The target is protein FliT.

Target sequence: MATLEKQLYDANRAREVLENEVFIQVWADVEQELTKAWQESPARDVEGREKIFLTLQMLRKLHKAIQSTLDSGKLAEKELQHKKTLADRARGIWPQ

Starting antibody Fv, with each chain numbered sequentially: VH: EVQLVESGGGLVQPGGSLRLSCAASGFKFENIVMNWVRQAPGKGLEWVGFIRTTLLGGTTEYSTSVKGRFTISRDNSKNTLYLQMNSLRAEDTAVYYCARRQSNGSFDFWGQGTLVTVSS VL: DIQMTQSPSSLSASVGDRVTITCRASSSLGPPHWYQQKPGKAPKLLIYDTSNLQSGVPSRFSGSGSGTDYTLTISSLQPEDFATYYCQQHYVDSWTFGQGTKLEIK

Backbone model:
Amino acid sequence: MATLEKQLYDANRAREVLENEVFIQVWADVEQELTKAWQESPARDVEGREKIFLTLQMLRKLHKAIQSTLDSGKLAEKELQHKKTLADRARGIWPQ
Amino acid sequence: EVQLVESGGGLVQPGGSLRLSCAASGFKFENIVMNWVRQAPGKGLEWVGFIRTTLLGGTTEYSTSVKGRFTISRDNSKNTLYLQMNSLRAEDTAVYYCARRQSNGSFDFWGQGTLVTVSS
Amino acid sequence: DIQMTQSPSSLSASVGDRVTITCRASSSLGPPHWYQQKPGKAPKLLIYDTSNLQSGVPSRFSGSGSGTDYTLTISSLQPEDFATYYCQQHYVDSWTFGQGTKLEIK
């Protein structure tokens, strides 16, 4: 199990990728290009259309993998905040 | 060139509501995480919250000091960021800045700010 | 929550002096950023990721540090450098500034 601090560090690296302007634009361009190719393909070209669909699925799976690292860090941050709250309550029971 | 212009500040009574706007230009607004940061008179900077890009679900996060009372929204067709402030308190008195966030987590461009005064 | 402590809270210095401002984080989560704010104006990004100068920032500004301890250095203070300086760090869903360091002319 990775430490909460390591999960936060890794999540911030994933967030930097997902928020990068070049990454965002390139992703949108590639997804649009593949979607357009599928839309313009002949309906009878079943093999070609399936290859485009599978390529889109793989692209989206890559995105979800990066997102999963980010989501782990969001959970780790909430856990750290919860631990801080429990520590503060323990001190509040004891005179400060 | 990048411009951020806040508006909607003013005097409001405790318990009242106010909506701030931030007009953005000079960049692809929909691709940028947008933030509100405030500064009470004579005090330091305090992060208020942000709203994510559409790629990240358009979700929001808030500082504990405003969570539940403030709502951030955006209208990408108008390149405008909003801050709805409800149940205002005296400690919410501040200059409110909108700021855009770079992927490294820095705020590389700020508006001029708009003053909100919560007083009876 | 990340807590950032700046030292000193204020200082007086003369033009030409070397000035160092420190920032201490409660945990080691990633490189902080530095901002300059002049009275009546919005903050301006000076340094990102500990040591990288933002475009248009003079080379007399530098940043360093690692772990939880970071510094901003002005190698030869100029009249336009009298301002308040903030460090900034973040978790995934929360952002924090230091309390600020006011740099005044002696």
């Amino acid at each position: 199990m990775a430490t909460l601090e390591k999960q936060l560090y890794d999540a911030n690296r994933a967030r930097e990728v997902l928020e990068n302007e070049v990454f965002i634009q390139v992703w949108a361009d590639v997804e649009q290009e593949l979607t357009k190719a599928w839309q313009e393909s002949p309906a009878r070209d079943v093999e070609g259309r399936e290859k485009i669909f599978l390529t889109l699925q793989m692209l989206r799976k890559l995105h979800k993998a990066i997102q999963s690292t980010l989501d782990s860090g969001k959970l780790a941050e909430k856990e750290l905040q919860h631990k801080k709250t429990l520590a503060d309550r323990a001190r509040g029971i004891w005179p400060q | 060139e990048v411009q951020l212009v806040e508006s909607g500040g003013g005097l409001v009574q405790p318990g009242g509501s106010l909506r701030l706007s931030c007009a953005a230009s000079g960049f692809k607004f929909e691709n940028i995480v947008m933030n509100w940061v405030r500064q009470a008179p004579g005090k330091g900077l305090e992060w208020v919250g942000f709203i994510r890009t559409t790629l990240l679900g358009g979700t929001t996060e808030y500082s504990t000091s405003v969570k539940g009372r403030f709502t951030i929204s955006r209208d990408n067709s108008k390149n405008t960021l909003y801050l709805q402030m409800n149940s205002l308190r005296a400690e919410d008195t501040a200059v409110y800045y909108c700021a855009r966030r770079q992927s490294n987590g820095s705020f590389d461009f700020w508006g001029q700010g708009t003053l909100v005064t919560v007083s009876s | 929550d990340i807590q950032m402590t700046q030292s000193p809270s204020s200082l007086s210095a003369s033009v030409g002096d070397r000035v160092t401002i420190t920032c201490r984080a409660s945990s080691s989560l990633g490189p902080p950023h530095w901002y300059q704010q002049k009275p009546g104006k919005a903050p301006k990004l000076l340094i990102y990721d500990t040591s990288n100068l933002q475009s248009g920032v003079p080379s007399r500004f530098s940043g360093s540090g690692s772990g939880t301890d970071y510094t901003l250095t002005i190698s030869s203070l100029q009249p336009e450098d009298f301002a308040t300086y903030y460090c900034q760090q973040h978790y995934v869903d929360s952002w924090t500034f230091g309390q600020g360091t006011k740099l005044e002319i002696k």

The structures and binding outcomes described here are all computational predictions, computed rather than measured.

## Light Val92 to glutamine

The first variant has glutamine in place of light Val92, a CDR-L3 residue that rests against the target's Gly73 and Lys74 and hydrogen-bonds through its backbone to Glu77. The calculation disfavors the edit. It yields no reliable binding geometry, so we can only infer that a long, polar side chain suits this close approach to the helix less well than compact valine.

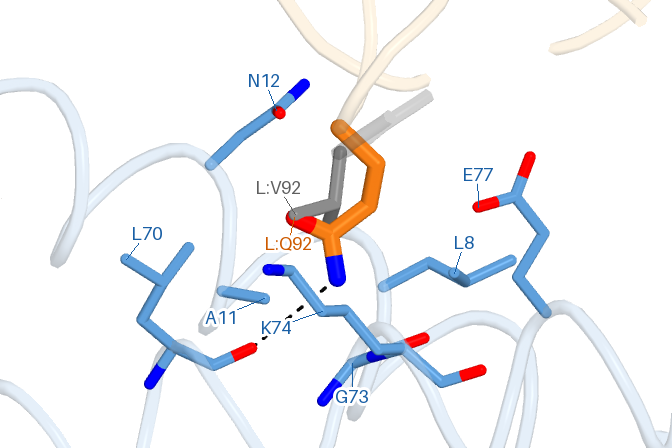
Glutamine (orange) in place of light Val92 (gray), with target residues in blue, including Gly73, Lys74 and Glu77. In every panel, a dashed line is a polar contact in that particular model; the text follows the consensus of the predictions, so the two can differ.

## Heavy Asn104 to phenylalanine

Heavy Asn104, in CDR-H3, only grazes the target's Arg15 and Glu16. With phenylalanine in its place, predicted binding is greatly reduced. The antibody cannot be placed with confidence. Perhaps a large nonpolar ring sits poorly beside these charges, or the loop depends on asparagine for its shape.

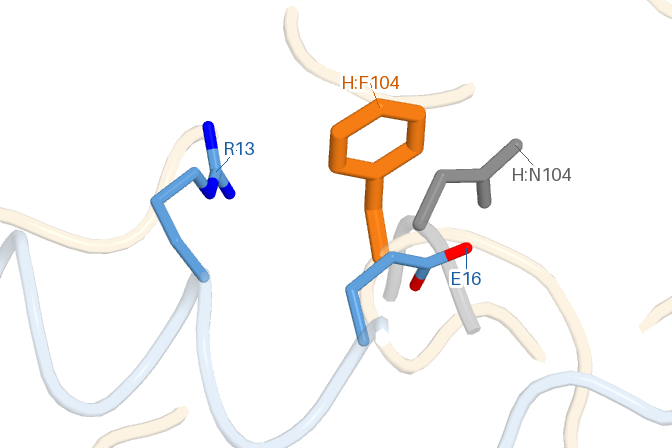
Phenylalanine in place of heavy Asn104, with target Arg13 and Glu16.

## Heavy Arg101 to tryptophan

In the same loop we try tryptophan in place of heavy Arg101, which forms a salt bridge with the target's Glu19 while lying close to the like charge of Arg15. This is predicted to be severely damaging, and no dependable model of the complex emerges. Tryptophan cannot replace the salt bridge and adds rigid bulk, which probably outweighs any relief of repulsion from Arg15.

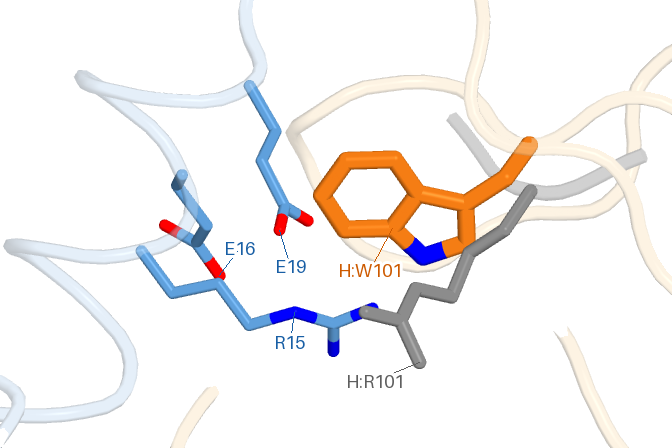
Tryptophan in place of heavy Arg101, with target Arg15, Glu16 and Glu19.

## Light Gly30 to threonine

Next comes threonine in place of light Gly30, a CDR-L1 residue with no consistent contact with the target. The modelled interaction gets stronger. Threonine lies against the target's Asn12, while heavy Ser103 loses its contact with Asn20. A small side chain may help by reaching the helix or by steadying a loop that glycine left flexible. The edit joins the parent sequence, the best design so far and the basis for each comparison.

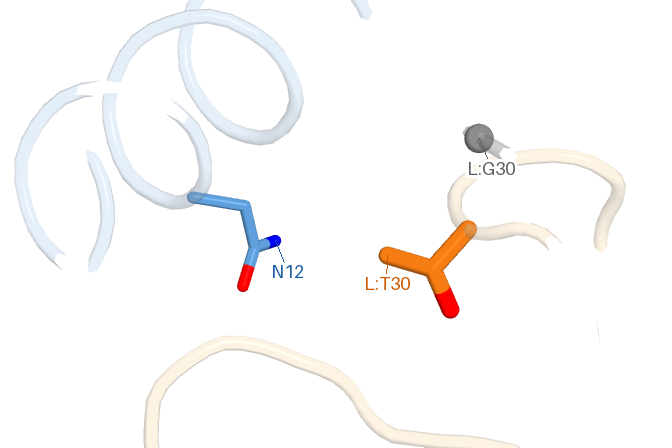
Threonine in place of light Gly30, with target Asn12.

## Heavy Asn31 to aspartate

Heavy Asn31, in CDR-H1, touches the target's Ile24 and hydrogen-bonds to Gln25. Aspartate in its place is predicted to be damaging. The Ile24 contact survives, but the hydrogen bond goes, and heavy Leu55 loses touch with the target's Phe23 and His63. Since the two side chains are nearly the same shape, the new negative charge is a plausible cause, particularly with the target's Glu21 nearby.

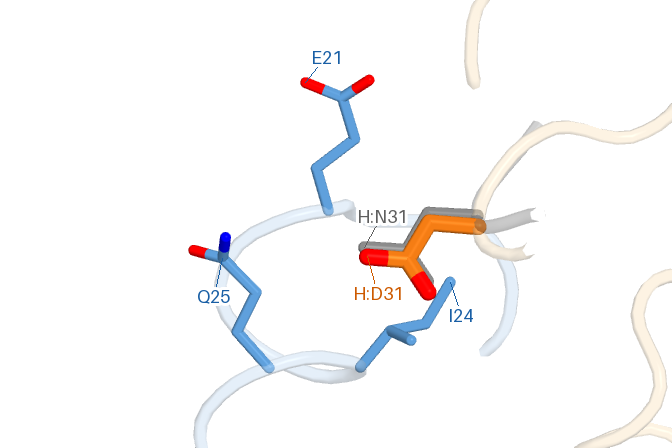
Aspartate in place of heavy Asn31, with target Glu21, Ile24 and Gln25.

## Heavy Val33 to histidine

This variant puts histidine in place of heavy Val33, the CDR-H1 residue that sits against the target's Glu19. The calculation strongly disfavors it and leaves the binding geometry uncertain. My reading is that this spot suits a small, nonpolar side chain, and histidine is neither.

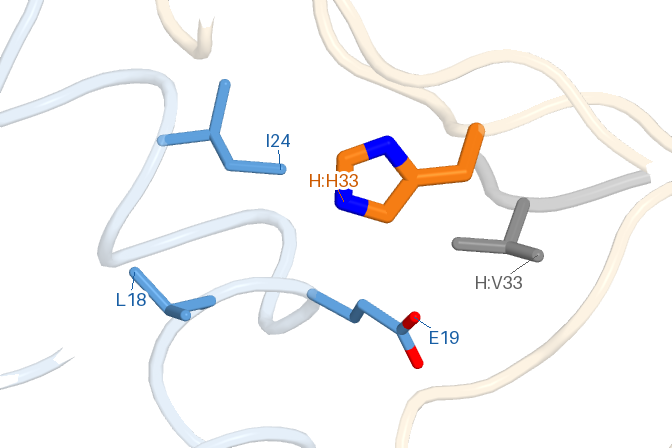
Histidine in place of heavy Val33, with target Leu18, Glu19 and Ile24.

## Light Asp93 to threonine

Light Asp93, in CDR-L3, contacts the target's Lys74 and makes a backbone hydrogen bond to Glu77, which brings its own carboxylate close to that of the glutamate. With threonine in place of Asp93, predicted binding is improved. Threonine keeps the Lys74 contact and the backbone bond, and adds a side-chain hydrogen bond to Glu77. Exchanging a repelling charge for a hydroxyl donor is the likely benefit, and the edit is carried into the parent sequence.

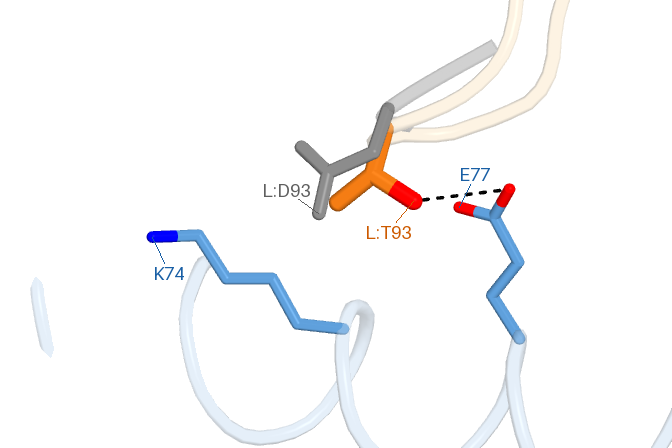
Threonine in place of light Asp93, with target Lys74 and Glu77.

## Heavy Ile32 to proline

Back in CDR-H1, we put proline in place of heavy Ile32, which leans on the target's Glu21. The edit is predicted to be tolerated, with no clear gain, so the parent sequence keeps isoleucine. Proline makes no lasting target contact, and neighboring heavy Asn31 lets go of Ile24 and Gln25. These contacts seem dispensable, which suggests that the cost of aspartate at heavy 31 involves more than a lost hydrogen bond.

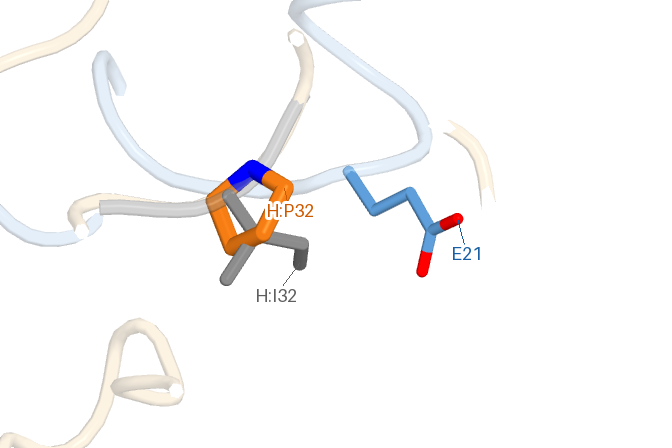
Proline in place of heavy Ile32, with target Glu21.

## Light Ser94 to valine

Light Ser94, in CDR-L3, hydrogen-bonds to the target's Glu77 through both backbone and side chain. Valine in its place leaves predicted binding essentially unchanged, and serine stays. The hydroxyl's bond is lost, but the backbone bond remains and light Thr93 settles against Glu77. The serine hydroxyl apparently contributes little.

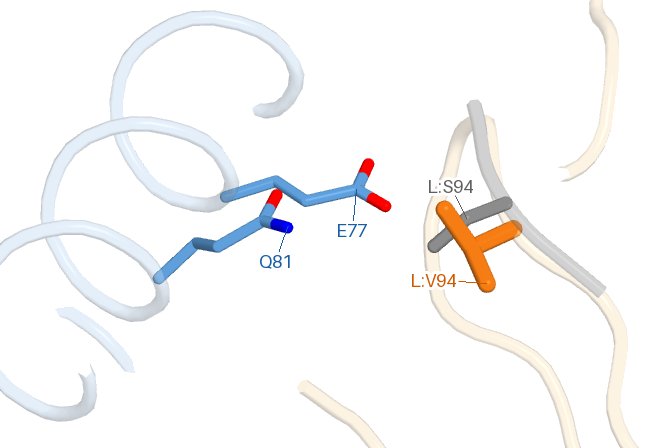
Valine in place of light Ser94, with target Glu77 and Gln81.

## Heavy Ser103 to arginine

Here we have arginine in place of heavy Ser103, a CDR-H3 residue that lies against the target's Glu16 and Glu19 and makes a backbone hydrogen bond to Arg15. The modelled interaction gets much weaker. The contacts do not explain this, since all are kept and Asn20 is added. Arginine forms no salt bridge with either glutamate, so it may bring bulk and charge into a tight space without compensation.

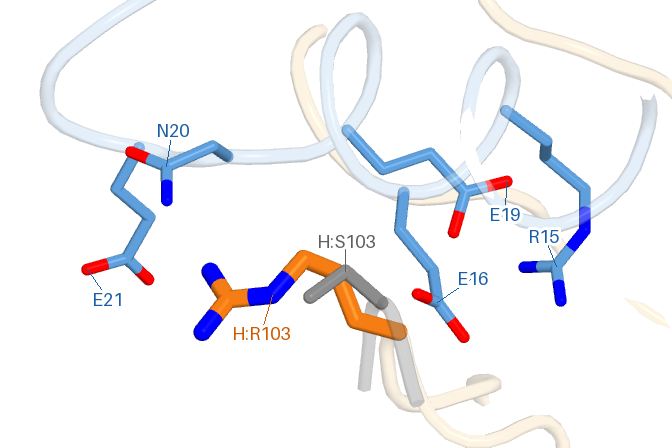
Arginine in place of heavy Ser103, with target Arg15, Glu16, Glu19, Asn20 and Glu21.

## Light Ser94 to arginine

We return to light Ser94 and its backbone and side-chain bonds to the target's Glu77, now with arginine in its place. The calculation has no real preference, and the edit is not kept. Only the backbone bond persists, and no salt bridge appears. As with valine, this suggests that the main chain does the useful work here.

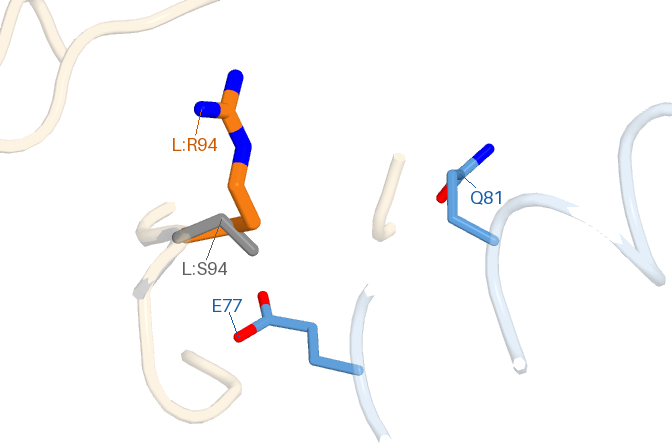
Arginine in place of light Ser94, with target Glu77 and Gln81.

## Light Tyr91 to arginine

Light Tyr91, also in CDR-L3, lies against the target's Glu77 and Leu80. Arginine in place of this tyrosine is predicted to be tolerated, though without advantage, and the parent sequence stands. Arginine touches Glu77 without forming a salt bridge and gives up Leu80. Meanwhile light Val92 reaches the target's Leu8 and light Thr93 rests on Glu77, adjustments that may offset the loss of the ring.

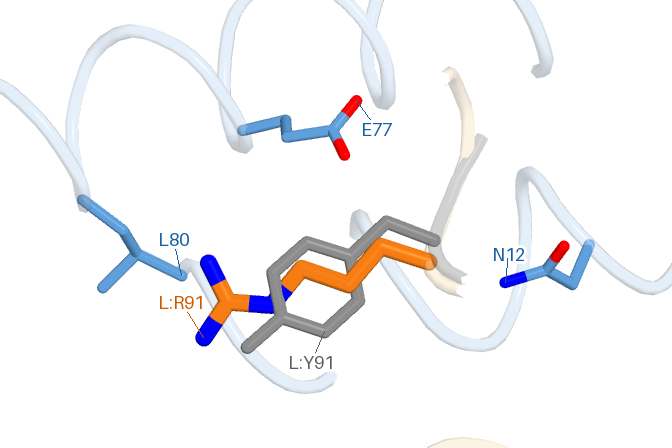
Arginine in place of light Tyr91, with target Asn12, Glu77 and Leu80.

## Light Thr30 to aspartate

This variant has aspartate in place of light Thr30, the CDR-L1 residue introduced earlier that touches the target's Asn12. Predicted binding is about the same, so threonine remains. Aspartate keeps the Asn12 contact and forms a salt bridge with Arg13, but also approaches the like charge of Glu16, while light Val92 picks up the target's Ala11. Attraction and repulsion may roughly cancel, leaving what both side chains offer over glycine: contact with Asn12 and a less flexible backbone.

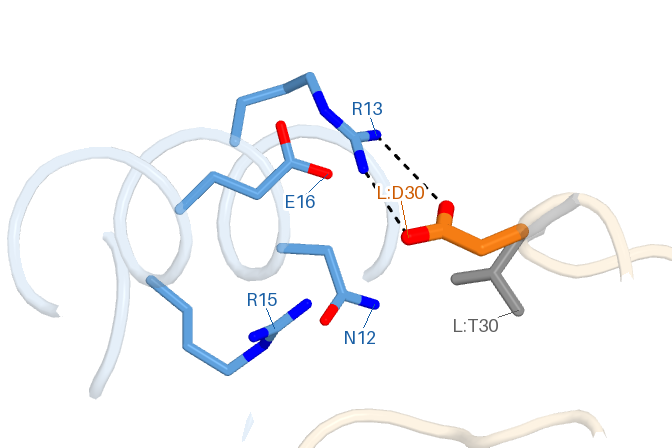
Aspartate in place of light Thr30, with target Asn12, Arg13, Arg15 and Glu16.

## Heavy Arg52 to glutamate

Heavy Arg52, in CDR-H2, holds its positive charge near that of the target's Lys74. Glutamate in its place makes little difference to the modelled interaction and is not adopted. It forms a salt bridge with the target's Arg15 but presses against the negatively charged Glu19.

The surroundings also rearrange. Heavy Ser103 and light His90 lose their hydrogen bonds to Arg15, and light Ser94 loses its backbone bond to Glu77, while light Val92 gains a backbone bond to Arg15 and contacts with Leu8 and Ala11. The salt bridge seems to be paid for by a new repulsion and by displacing Arg15's existing partners.

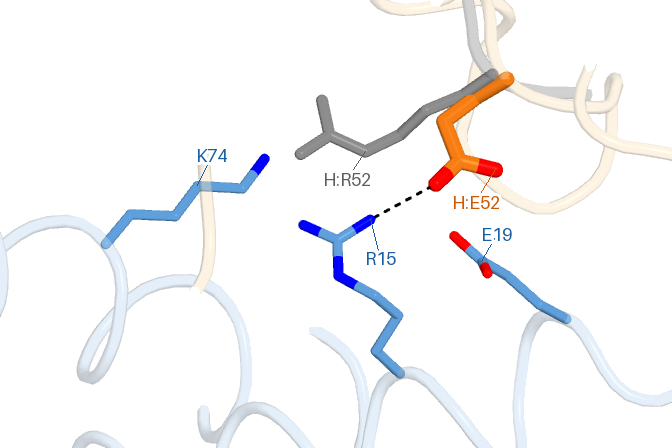
Glutamate in place of heavy Arg52, with target Arg15, Glu19 and Lys74.

## Heavy Val33 to aspartate

We revisit heavy Val33, which rests on the target's Glu19, with aspartate in its place. Predicted binding is sharply reduced. Aspartate still touches Glu19, setting carboxylate against carboxylate. Contacts fall away elsewhere too: heavy Leu55 with the target's Phe23, light Ser94's backbone with Glu77, and light Trp95 with Arg15. Repulsion probably contributes, and taken with histidine, the result suggests that this position needs to be nonpolar as well as small.

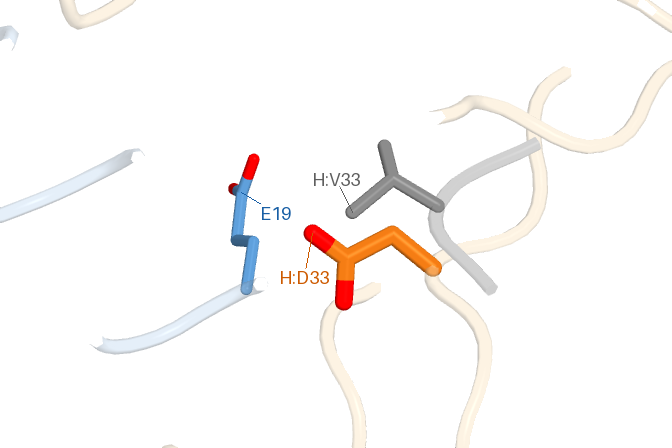
Aspartate in place of heavy Val33, with target Glu19.

## Heavy Arg52 to serine

Now we try serine in place of heavy Arg52, whose only notable encounter is with the like charge of the target's Lys74. The edit is predicted to be tolerated but no better, so arginine stays. Serine has no persistent contact with the target. With positive, negative and small neutral side chains faring alike, the repulsion from Lys74 probably costs little.

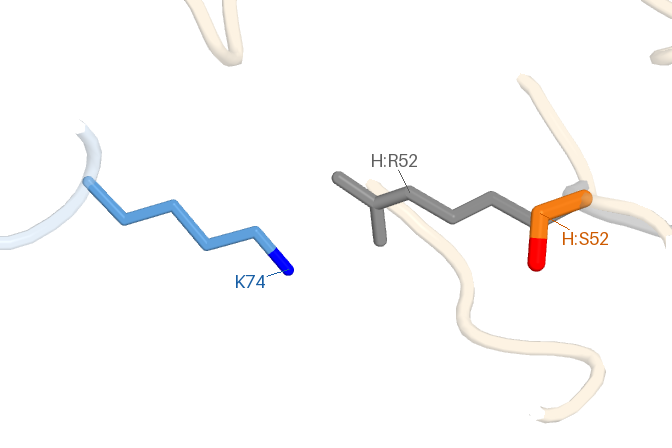
Serine in place of heavy Arg52, with target Lys74.

## Heavy Leu55 to phenylalanine

Heavy Leu55, in CDR-H2, sits in a largely hydrophobic patch formed by the target's Phe23, Ile24, Trp27 and His63. Phenylalanine in place of this leucine is favored by the calculation. It keeps those contacts, reaches Leu18 and gains a backbone hydrogen bond to His63, while heavy Lys28 comes to lie against the target's Gln25. The larger ring probably fills the patch more completely and suits its aromatic neighbors. The edit enters the parent sequence.

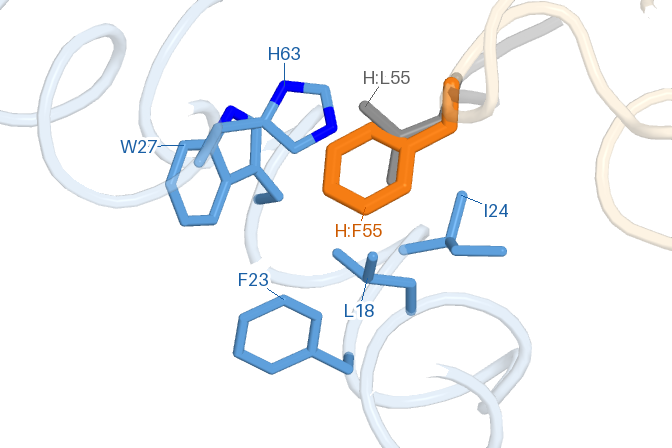
Phenylalanine in place of heavy Leu55, with target Leu18, Phe23, Ile24, Trp27 and His63.

## The resulting design

The best design overall carries threonine in place of light Gly30, threonine in place of light Asp93 and phenylalanine in place of heavy Leu55. Its predicted binding is greatly improved over the start, and its interface is modelled with confidence.

Final sequence: VH: EVQLVESGGGLVQPGGSLRLSCAASGFKFENIVMNWVRQAPGKGLEWVGFIRTTFLGGTTEYSTSVKGRFTISRDNSKNTLYLQMNSLRAEDTAVYYCARRQSNGSFDFWGQGTLVTVSS VL: DIQMTQSPSSLSASVGDRVTITCRASSSLTPPHWYQQKPGKAPKLLIYDTSNLQSGVPSRFSGSGSGTDYTLTISSLQPEDFATYYCQQHYVTSWTFGQGTKLEIK

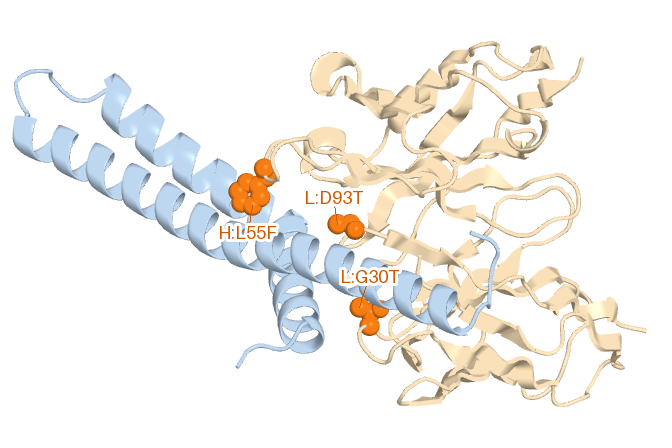
The whole final complex, with the target in pale blue, the binder in pale orange and side chains that differ from the start as orange spheres.

## What FliT wants from a binder

The predictions favor filling the target's patch of Leu18, Phe23, Ile24, Trp27 and His63 with an aromatic residue at heavy 55, alongside heavy Leu56 on Leu18 and Glu19. Around the target's Arg15 and Glu19 they favor keeping what is there: arginine at heavy 101 for the salt bridge, small nonpolar valine at heavy 33, and compact polar residues at heavy 103 and 104. Light His90 and Trp95 also hold Arg15, though neither was varied.

At the target's Lys74 and Glu77, the calculation favors backbone hydrogen bonds from light 92 to 94, with compact valine at 92 and a neutral hydroxyl at 93. It prefers a small side chain to glycine at light 30, although the Asn12 contact does not persist in the final model, so loop shape may be part of the benefit. Heavy 32 and 52 and light 91 and 94 accept the replacements tried, without predicted gain.

The predictions argue against negative charge at heavy 31, heavy 33 and light 93, against bulky replacements in CDR-H3, and against longer or larger polar side chains at light 92 and heavy 33. They also give little reward for new salt bridges on this surface, where opposite charges lie so close together that pairing with one tends to mean approaching the other.